Engineer: The target is a DUF4351 domain-containing protein from Cyanobacteriota: MEIVTSWTEQGIQQGIQQGIQQGEVALVMRQLARRFGQISPELEEQIHRLSTDQLEALGEALLDFSDVRDLQTWLENHY

The starting minibinder is: MSSSTTSEIRAIVRSIFRGLRRAIRAAAEAALEILKAAREDDDEDGEDVVEKVRRAMTLFEFFVYFFDDLLFLLLLLHRRLRRRRRRRRS

Folding the sequences together gives this model.
């Protein structure tokens, strides 16, 4: 049990981090859909690759977005 | 003035994302507890364990929907506060 817990714990932390990133992507994508409708596949792929820190910064920046081009500009400045 | 109110709203946005992070971690830990219990119980219900884990993971979608609604309401509040600030700027 203890040995399995040791390496399983490392795998669990990695899986939790991936799940958190995927959840934050889902949240951001739903917000973008509410405001701008369908997002291009290219923009969607860029968002899926963002870290959790970047996704949280994007969530804050969304407050000031008026146009989907604001999203494009943001992504260009944060990649 | 408006930067102070915007700062408070941005802090709430950060809190919403951290709430989502904590909710996802809790769901994953609940699924782990289900798996640990299944290993200690040598009953044949492996499919029952999978169903319990699947159910824990559906909480993930619920939390995303819940926090999406909160962020939308926050956006509406933010826009209303910006309009009021323009009136009082003089």
């Amino acid at each position: 049990m203890e040995i399995v817990t040791s390496w399983t714990e490392q795998g669990i932390q990695q899986g939790i981090q991936q799940g958190i990133q995927q959840g934050e992507v889902a949240l951001v994508m739903r917000q973008l859909a509410r405001r701008f409708g369908q997002i291009s596949p290219e923009l969607e792929e860029q968002i899926h690759r963002l870290s959790t820190d970047q996704l949280e910064a994007l969530g804050e920046a969304l407050l000031d977005f008026s146009d989907v081009r604001d999203l494009q500009t943001w992504l260009e400045n944060h990649y | 003035m408006s930067s102070s109110t915007t700062s408070e709203i941005r802090a709430i946005v950060r809190s919403i994302f951290r709430g989502l992070r904590r909710a996802i971690r809790a769901a994953a830990e609940a699924a782990l507890e289900i798996l640990k219990a299944a290993r200690e119980d040598d009953d044949e219900d492996g499919e029952d364990v999978v169903e319990k884990v699947r159910r824990a993971m559906t909480l993930f979608e619920f939390f995303v929907y819940f926090f999406d609604d909160l962020l939308f309401l926050l956006l509406l509040l933010h826009r209303r506060l910006r309009r009021r600030r323009r009136r009082r700027r003089s």

Analyst: All structures and binding effects here are predictions from computer-modelled interfaces, not measurements.

Engineer: What do F to I at position 17 and R to T at position 25 do to the binder?

Analyst: They are expected to hurt. F17, on the binder's first helix, lies against target E24, L27, V28, E56 and G59. Isoleucine keeps only the last two, while T25 loses target I16. The reduced packing may explain the decline.

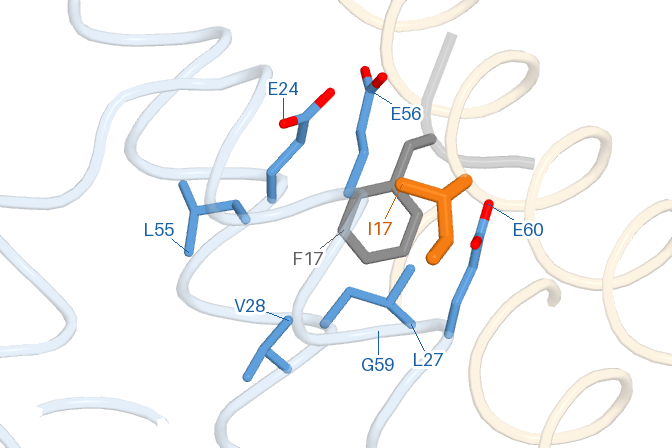
F to I at position 17 near target L27, E56 and G59, with the old side chain gray, the new orange and target residues blue. In every panel, a dashed line is a polar contact in that particular model; the text goes by what most predictions agree on, which may be fewer bonds.

Engineer: How about R to Q at position 10, R to E at 25, L to I at 71 and L to K at 75?

Analyst: The predicted effect is strongly negative, with no reliable placement of the binder. Losing R10's salt bridge to target D64, or putting lysine beside the positive target R35, could contribute.

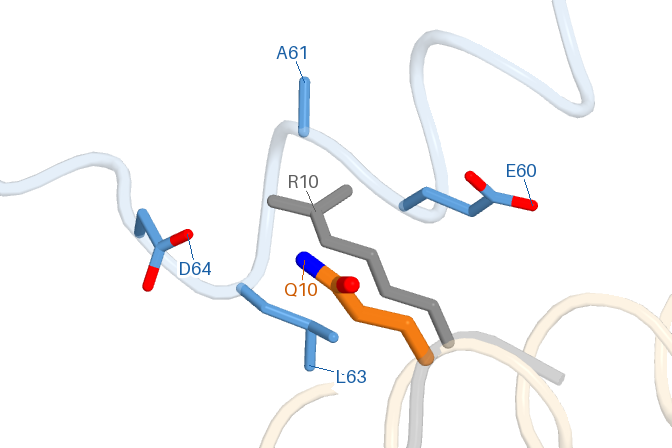
R to Q at position 10, with target E60, L63 and D64.

Engineer: And E to S at position 40, L to Q at 71, F to Y at 72 and L to K at 75?

Analyst: This step is expected to hurt badly, and its pose is uncertain. On the binder's second helix, L71, F72 and L75 cover target L27, Q31, R34 and R35. Making all three more polar may weaken that packing.

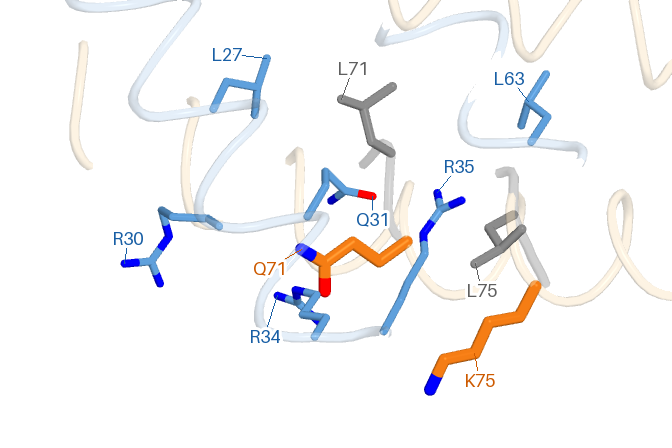
L to Q at position 71 and L to K at 75, overlaid on the parent pose near target L27, Q31 and R35.

Engineer: What about F to E at position 17, I to V at 24, and L to V at both 71 and 75?

Analyst: The predicted effect is negative. No dependable pose emerges, but glutamate would sit near the acidic target E24 and E56, and each valine shortens a packing side chain.

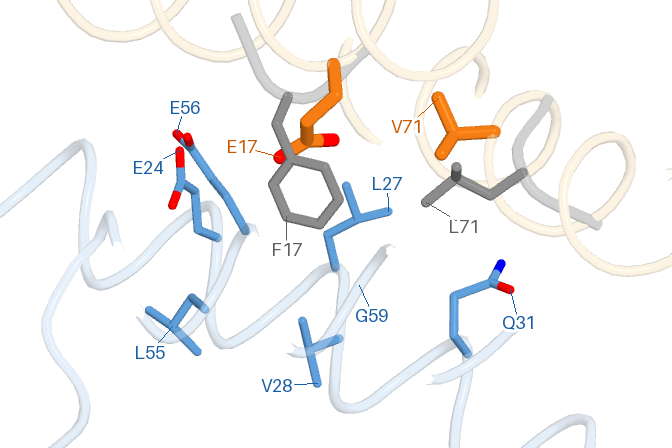
F to E at position 17 and L to V at 71, overlaid on the parent pose near target E24, L27 and E56.

Engineer: V to R at position 64 with F to W at 72?

Analyst: The predicted effect is neutral. R64 trades packing against target A26 for a like charge near target R30, while W72 keeps the contact with target R34. Binder F60 and F67 lose contacts too, so the even result isn't readily explained.

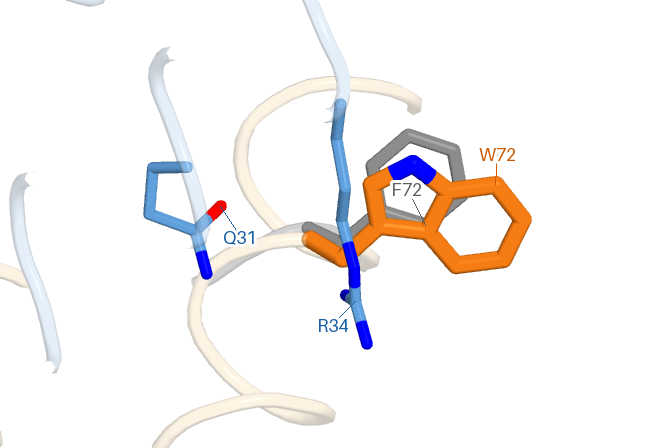
F to W at position 72, with target Q31 and R34.

Engineer: What follows from L to A at position 20 and L to N at 75?

Analyst: The pair is expected to hurt. L20 rests against target E24 and L27, whereas alanine only grazes L27. N75 hydrogen-bonds to target R35, apparently too little to offset the lost packing.

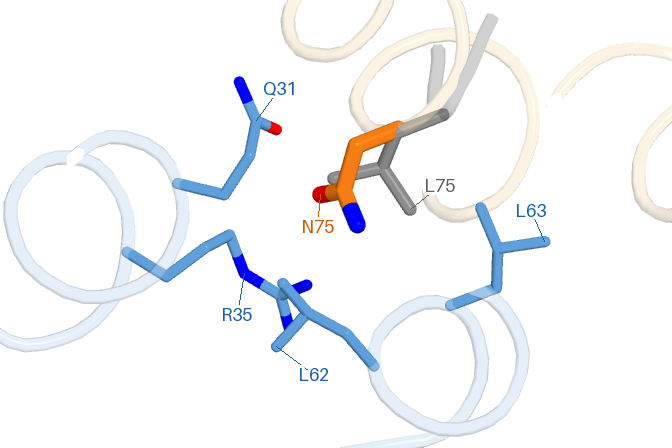
L to N at position 75, with target Q31, R35 and L63.

Engineer: And L to D at position 20 with F to A at 67?

Analyst: A large negative effect is predicted, with the pose unresolved. Both original residues touch target L27, so these replacements probably strip its nonpolar cover while bringing an acid near target E24.

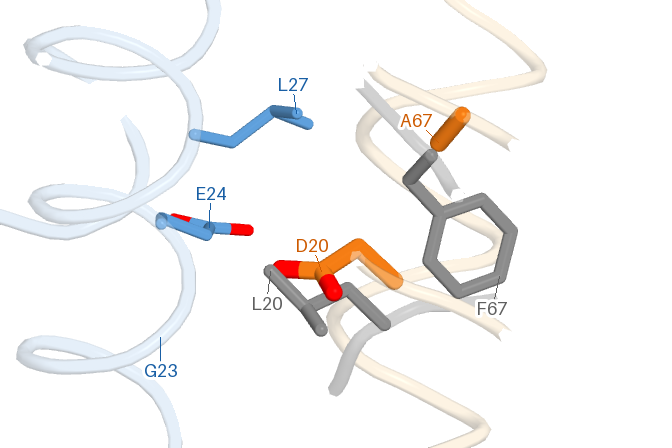
L to D at position 20 and F to A at 67, with target G23, E24 and L27.

Engineer: How about I to W at position 9, R to N at 14, F to Y at 17 and V to W at 64?

Analyst: They are expected to hurt considerably, leaving no trustworthy pose. Asparagine cannot keep R14's salt bridge to target E60, and the larger rings might crowd target L63, L27 and A26.

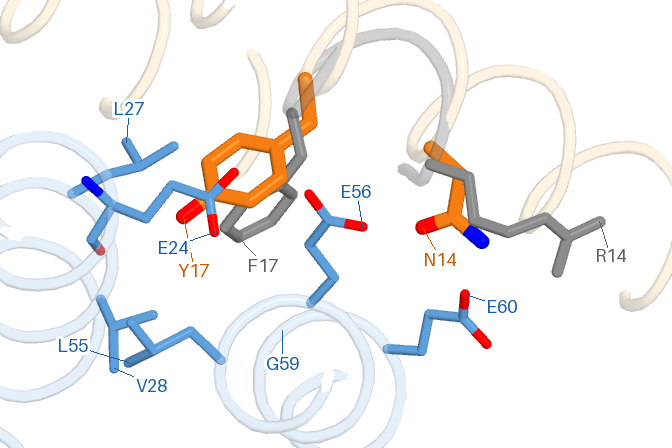
F to Y at position 17 and R to N at 14, overlaid on the parent pose near target L27, E56 and E60.

Engineer: F to V at position 17 and F to I at 72?

Analyst: The predicted effect is strongly negative. The placement is uncertain, but these shorter, beta-branched residues may fail to reach target L27 and R34 as the rings do. The starting design remains the parent sequence.

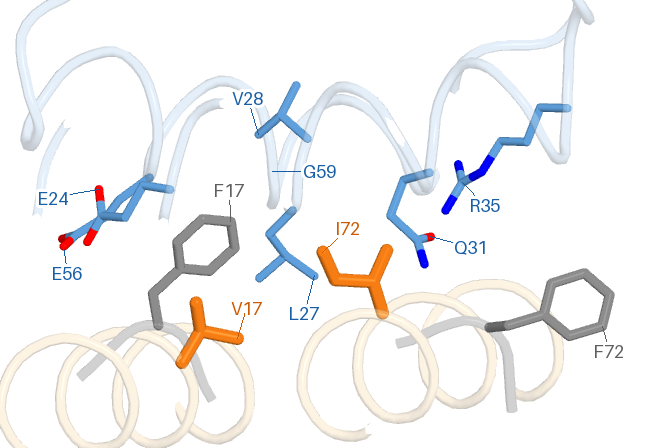
F to V at position 17 and F to I at 72, overlaid on the parent pose near target L27, R35 and E56.

Engineer: What about L to F at position 20, V to L at 64, F to W at 72 and R to Q at 79?

Analyst: This step is expected to help and becomes the parent sequence. Beyond the old contacts, F20 adds target G23, L64 adds target L27 and R30, and W72 adds target R35, which Q79 also brushes. Larger nonpolar side chains plausibly cover the target helix better, though no single replacement can take the credit.

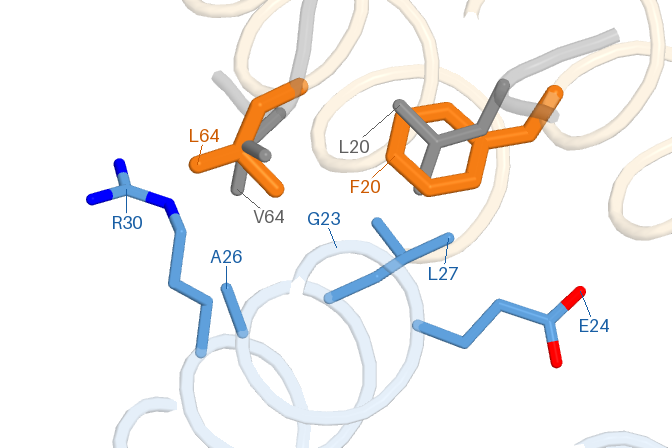
V to L at position 64 and L to F at 20, with target G23, A26, L27 and R30.

Engineer: Then F to D at position 17, L to M at both 32 and 75, and Q to W at 79?

Analyst: That is expected to hurt greatly, and the binder cannot be placed reliably. Like the earlier glutamate, aspartate at 17 may sacrifice packing and repel target E24 and E56.

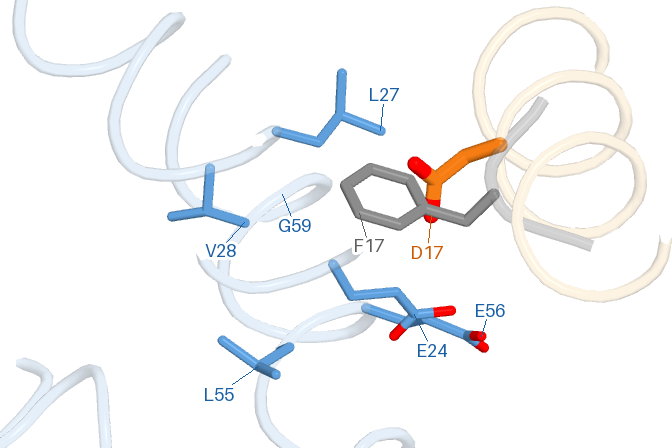
F to D at position 17, overlaid on the parent pose near target E24, L27 and E56.

Engineer: R to K at position 18 and L to K at 32?

Analyst: Essentially no change is predicted, so the parent sequence stays. K18 turns a glancing contact with target E56 into a salt bridge, and K32 touches target I16 as well as I12. Binder R82 loses its bridge to target D64, perhaps cancelling those gains.

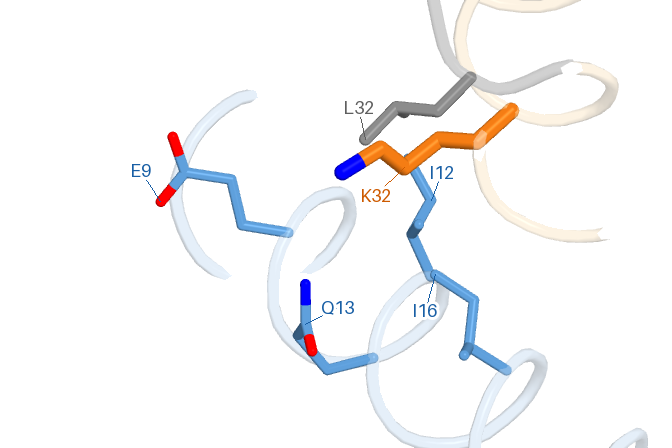
L to K at position 32, with target I12 and I16.

Engineer: How about F to M at position 17, F to H at 20, R to E at 25 and L to G at 59?

Analyst: The predicted effect is negative. M17 gives up target E24 and V28, and H20 retains only target L27, while E25 still meets target I20. Binder position 59 has no stable contact, but glycine could loosen its helix.

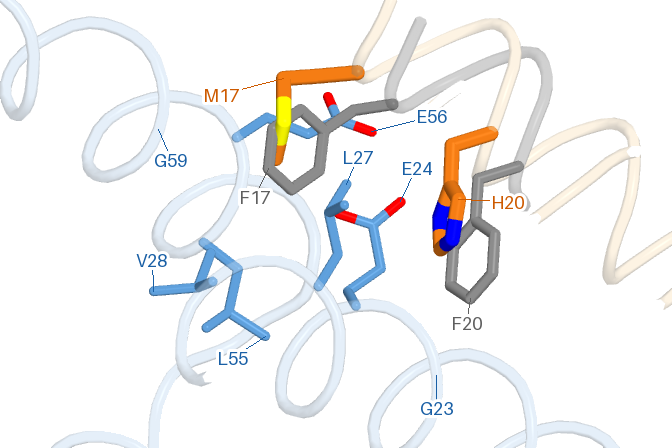
F to M at position 17 and F to H at 20, with target G23, E24, L27 and E56.

Engineer: And F to M at position 17 with A to L at 27?

Analyst: These are expected to help, and both enter the parent sequence. M17 touches just target L27 and E56, and the binder's new L27 makes no lasting contact. Binder R10 gains packing against target L63, but other contacts disappear, so the interface doesn't clearly explain the gain.

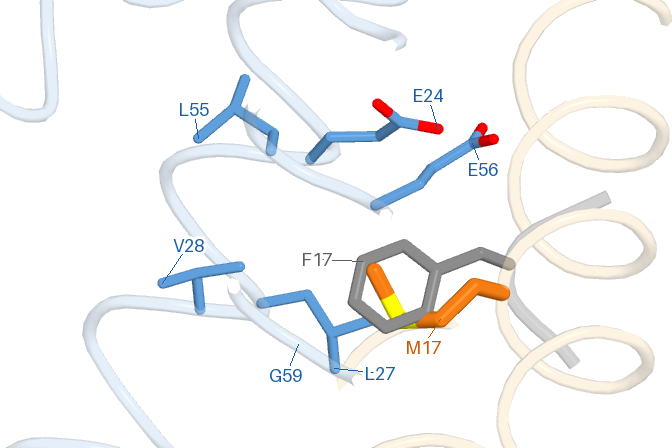
F to M at position 17, with target E24, L27 and E56.

Engineer: What about F to L at position 20, Y to Q at 65, L to A at 75 and R to N at 82?

Analyst: Together they are expected to hurt. L20 loses target G23, A75 scarcely reaches target R35 and L63, and N82 loses a faint touch on L63. Q65 swaps packing for a hydrogen bond with target R30. Thinner nonpolar coverage is a likely cause.

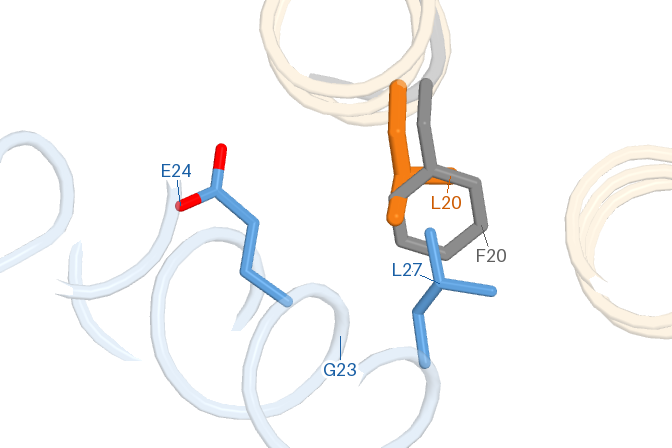
F to L at position 20, with target G23, E24 and L27.

Engineer: M to T at position 17, R to K at 25, D to N at 68 and L to E at 75?

Analyst: The predicted effect is negative. T17 loses target L27, and neutral N68 forfeits salt bridges to target R30 and R34, though it hydrogen-bonds to R34. K25 keeps target I20 and E75 pairs with target R35, seemingly without compensating.

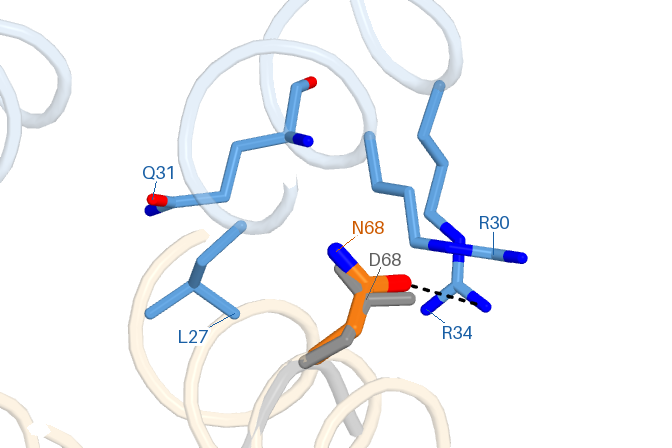
D to N at position 68, with target R30, Q31 and R34.

Engineer: And L to H at position 71 with H to Y at 78?

Analyst: The predicted effect is positive, and both replacements carry forward. H71 leaves target L27 but keeps Q31, adds L62 and hydrogen-bonds to the backbone of G59. Y78 still lies against target L63, now also packing against and hydrogen-bonding to target D64. Rings with polar groups may suit this patch, though their contributions aren't separated.

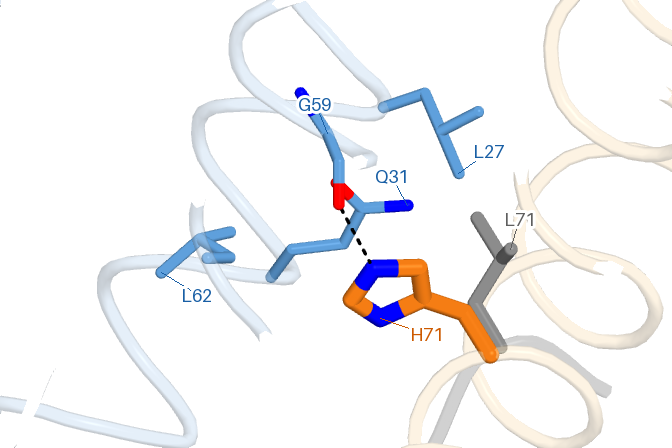
L to H at position 71, with target L27, Q31, G59 and L62.

Engineer: Which design is best overall?

Analyst: The one from that step, predicted to be far better than the start: MSSSTTSEIRAIVRSIMRGFRRAIRALAEAALEILKAAREDDDEDGEDVVEKVRRAMTLFEFFLYFFDDLHWLLLLLYQRLRRRRRRRRS

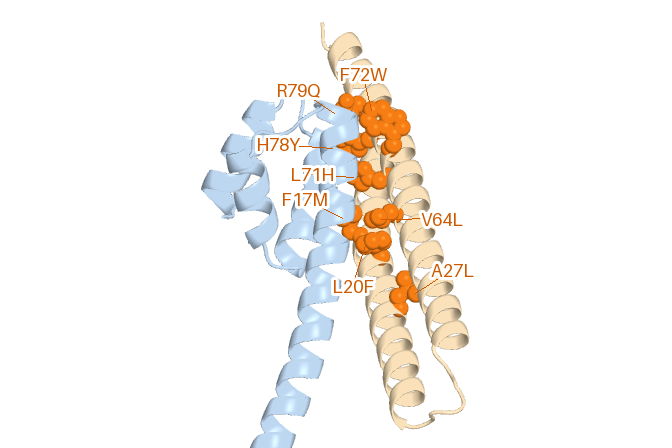
The final complex, with the target pale blue, the binder pale orange and side chains that differ from the start as orange spheres.

Engineer: What does this target want from a binder?

Analyst: The predictions favor nonpolar cover around target L27, supplied by binder M17, F20, L64 and F67, with W72 and L75 lying along target R34 and R35. They also favor complementary charges around that core: binder R10, R14 and R21 face target acids, including E24, E56, E60 and D64, while binder D68 and D69 pair with target R34. At 71 and 78, the preferred combination is histidine and tyrosine, which both pack and hydrogen-bond.

They disfavor designs with acidic or beta-branched residues at binder position 17, small or polar ones at 20 and 75, or no negative charge at 68. Because the replacements come in groups, each of these preferences is an inference.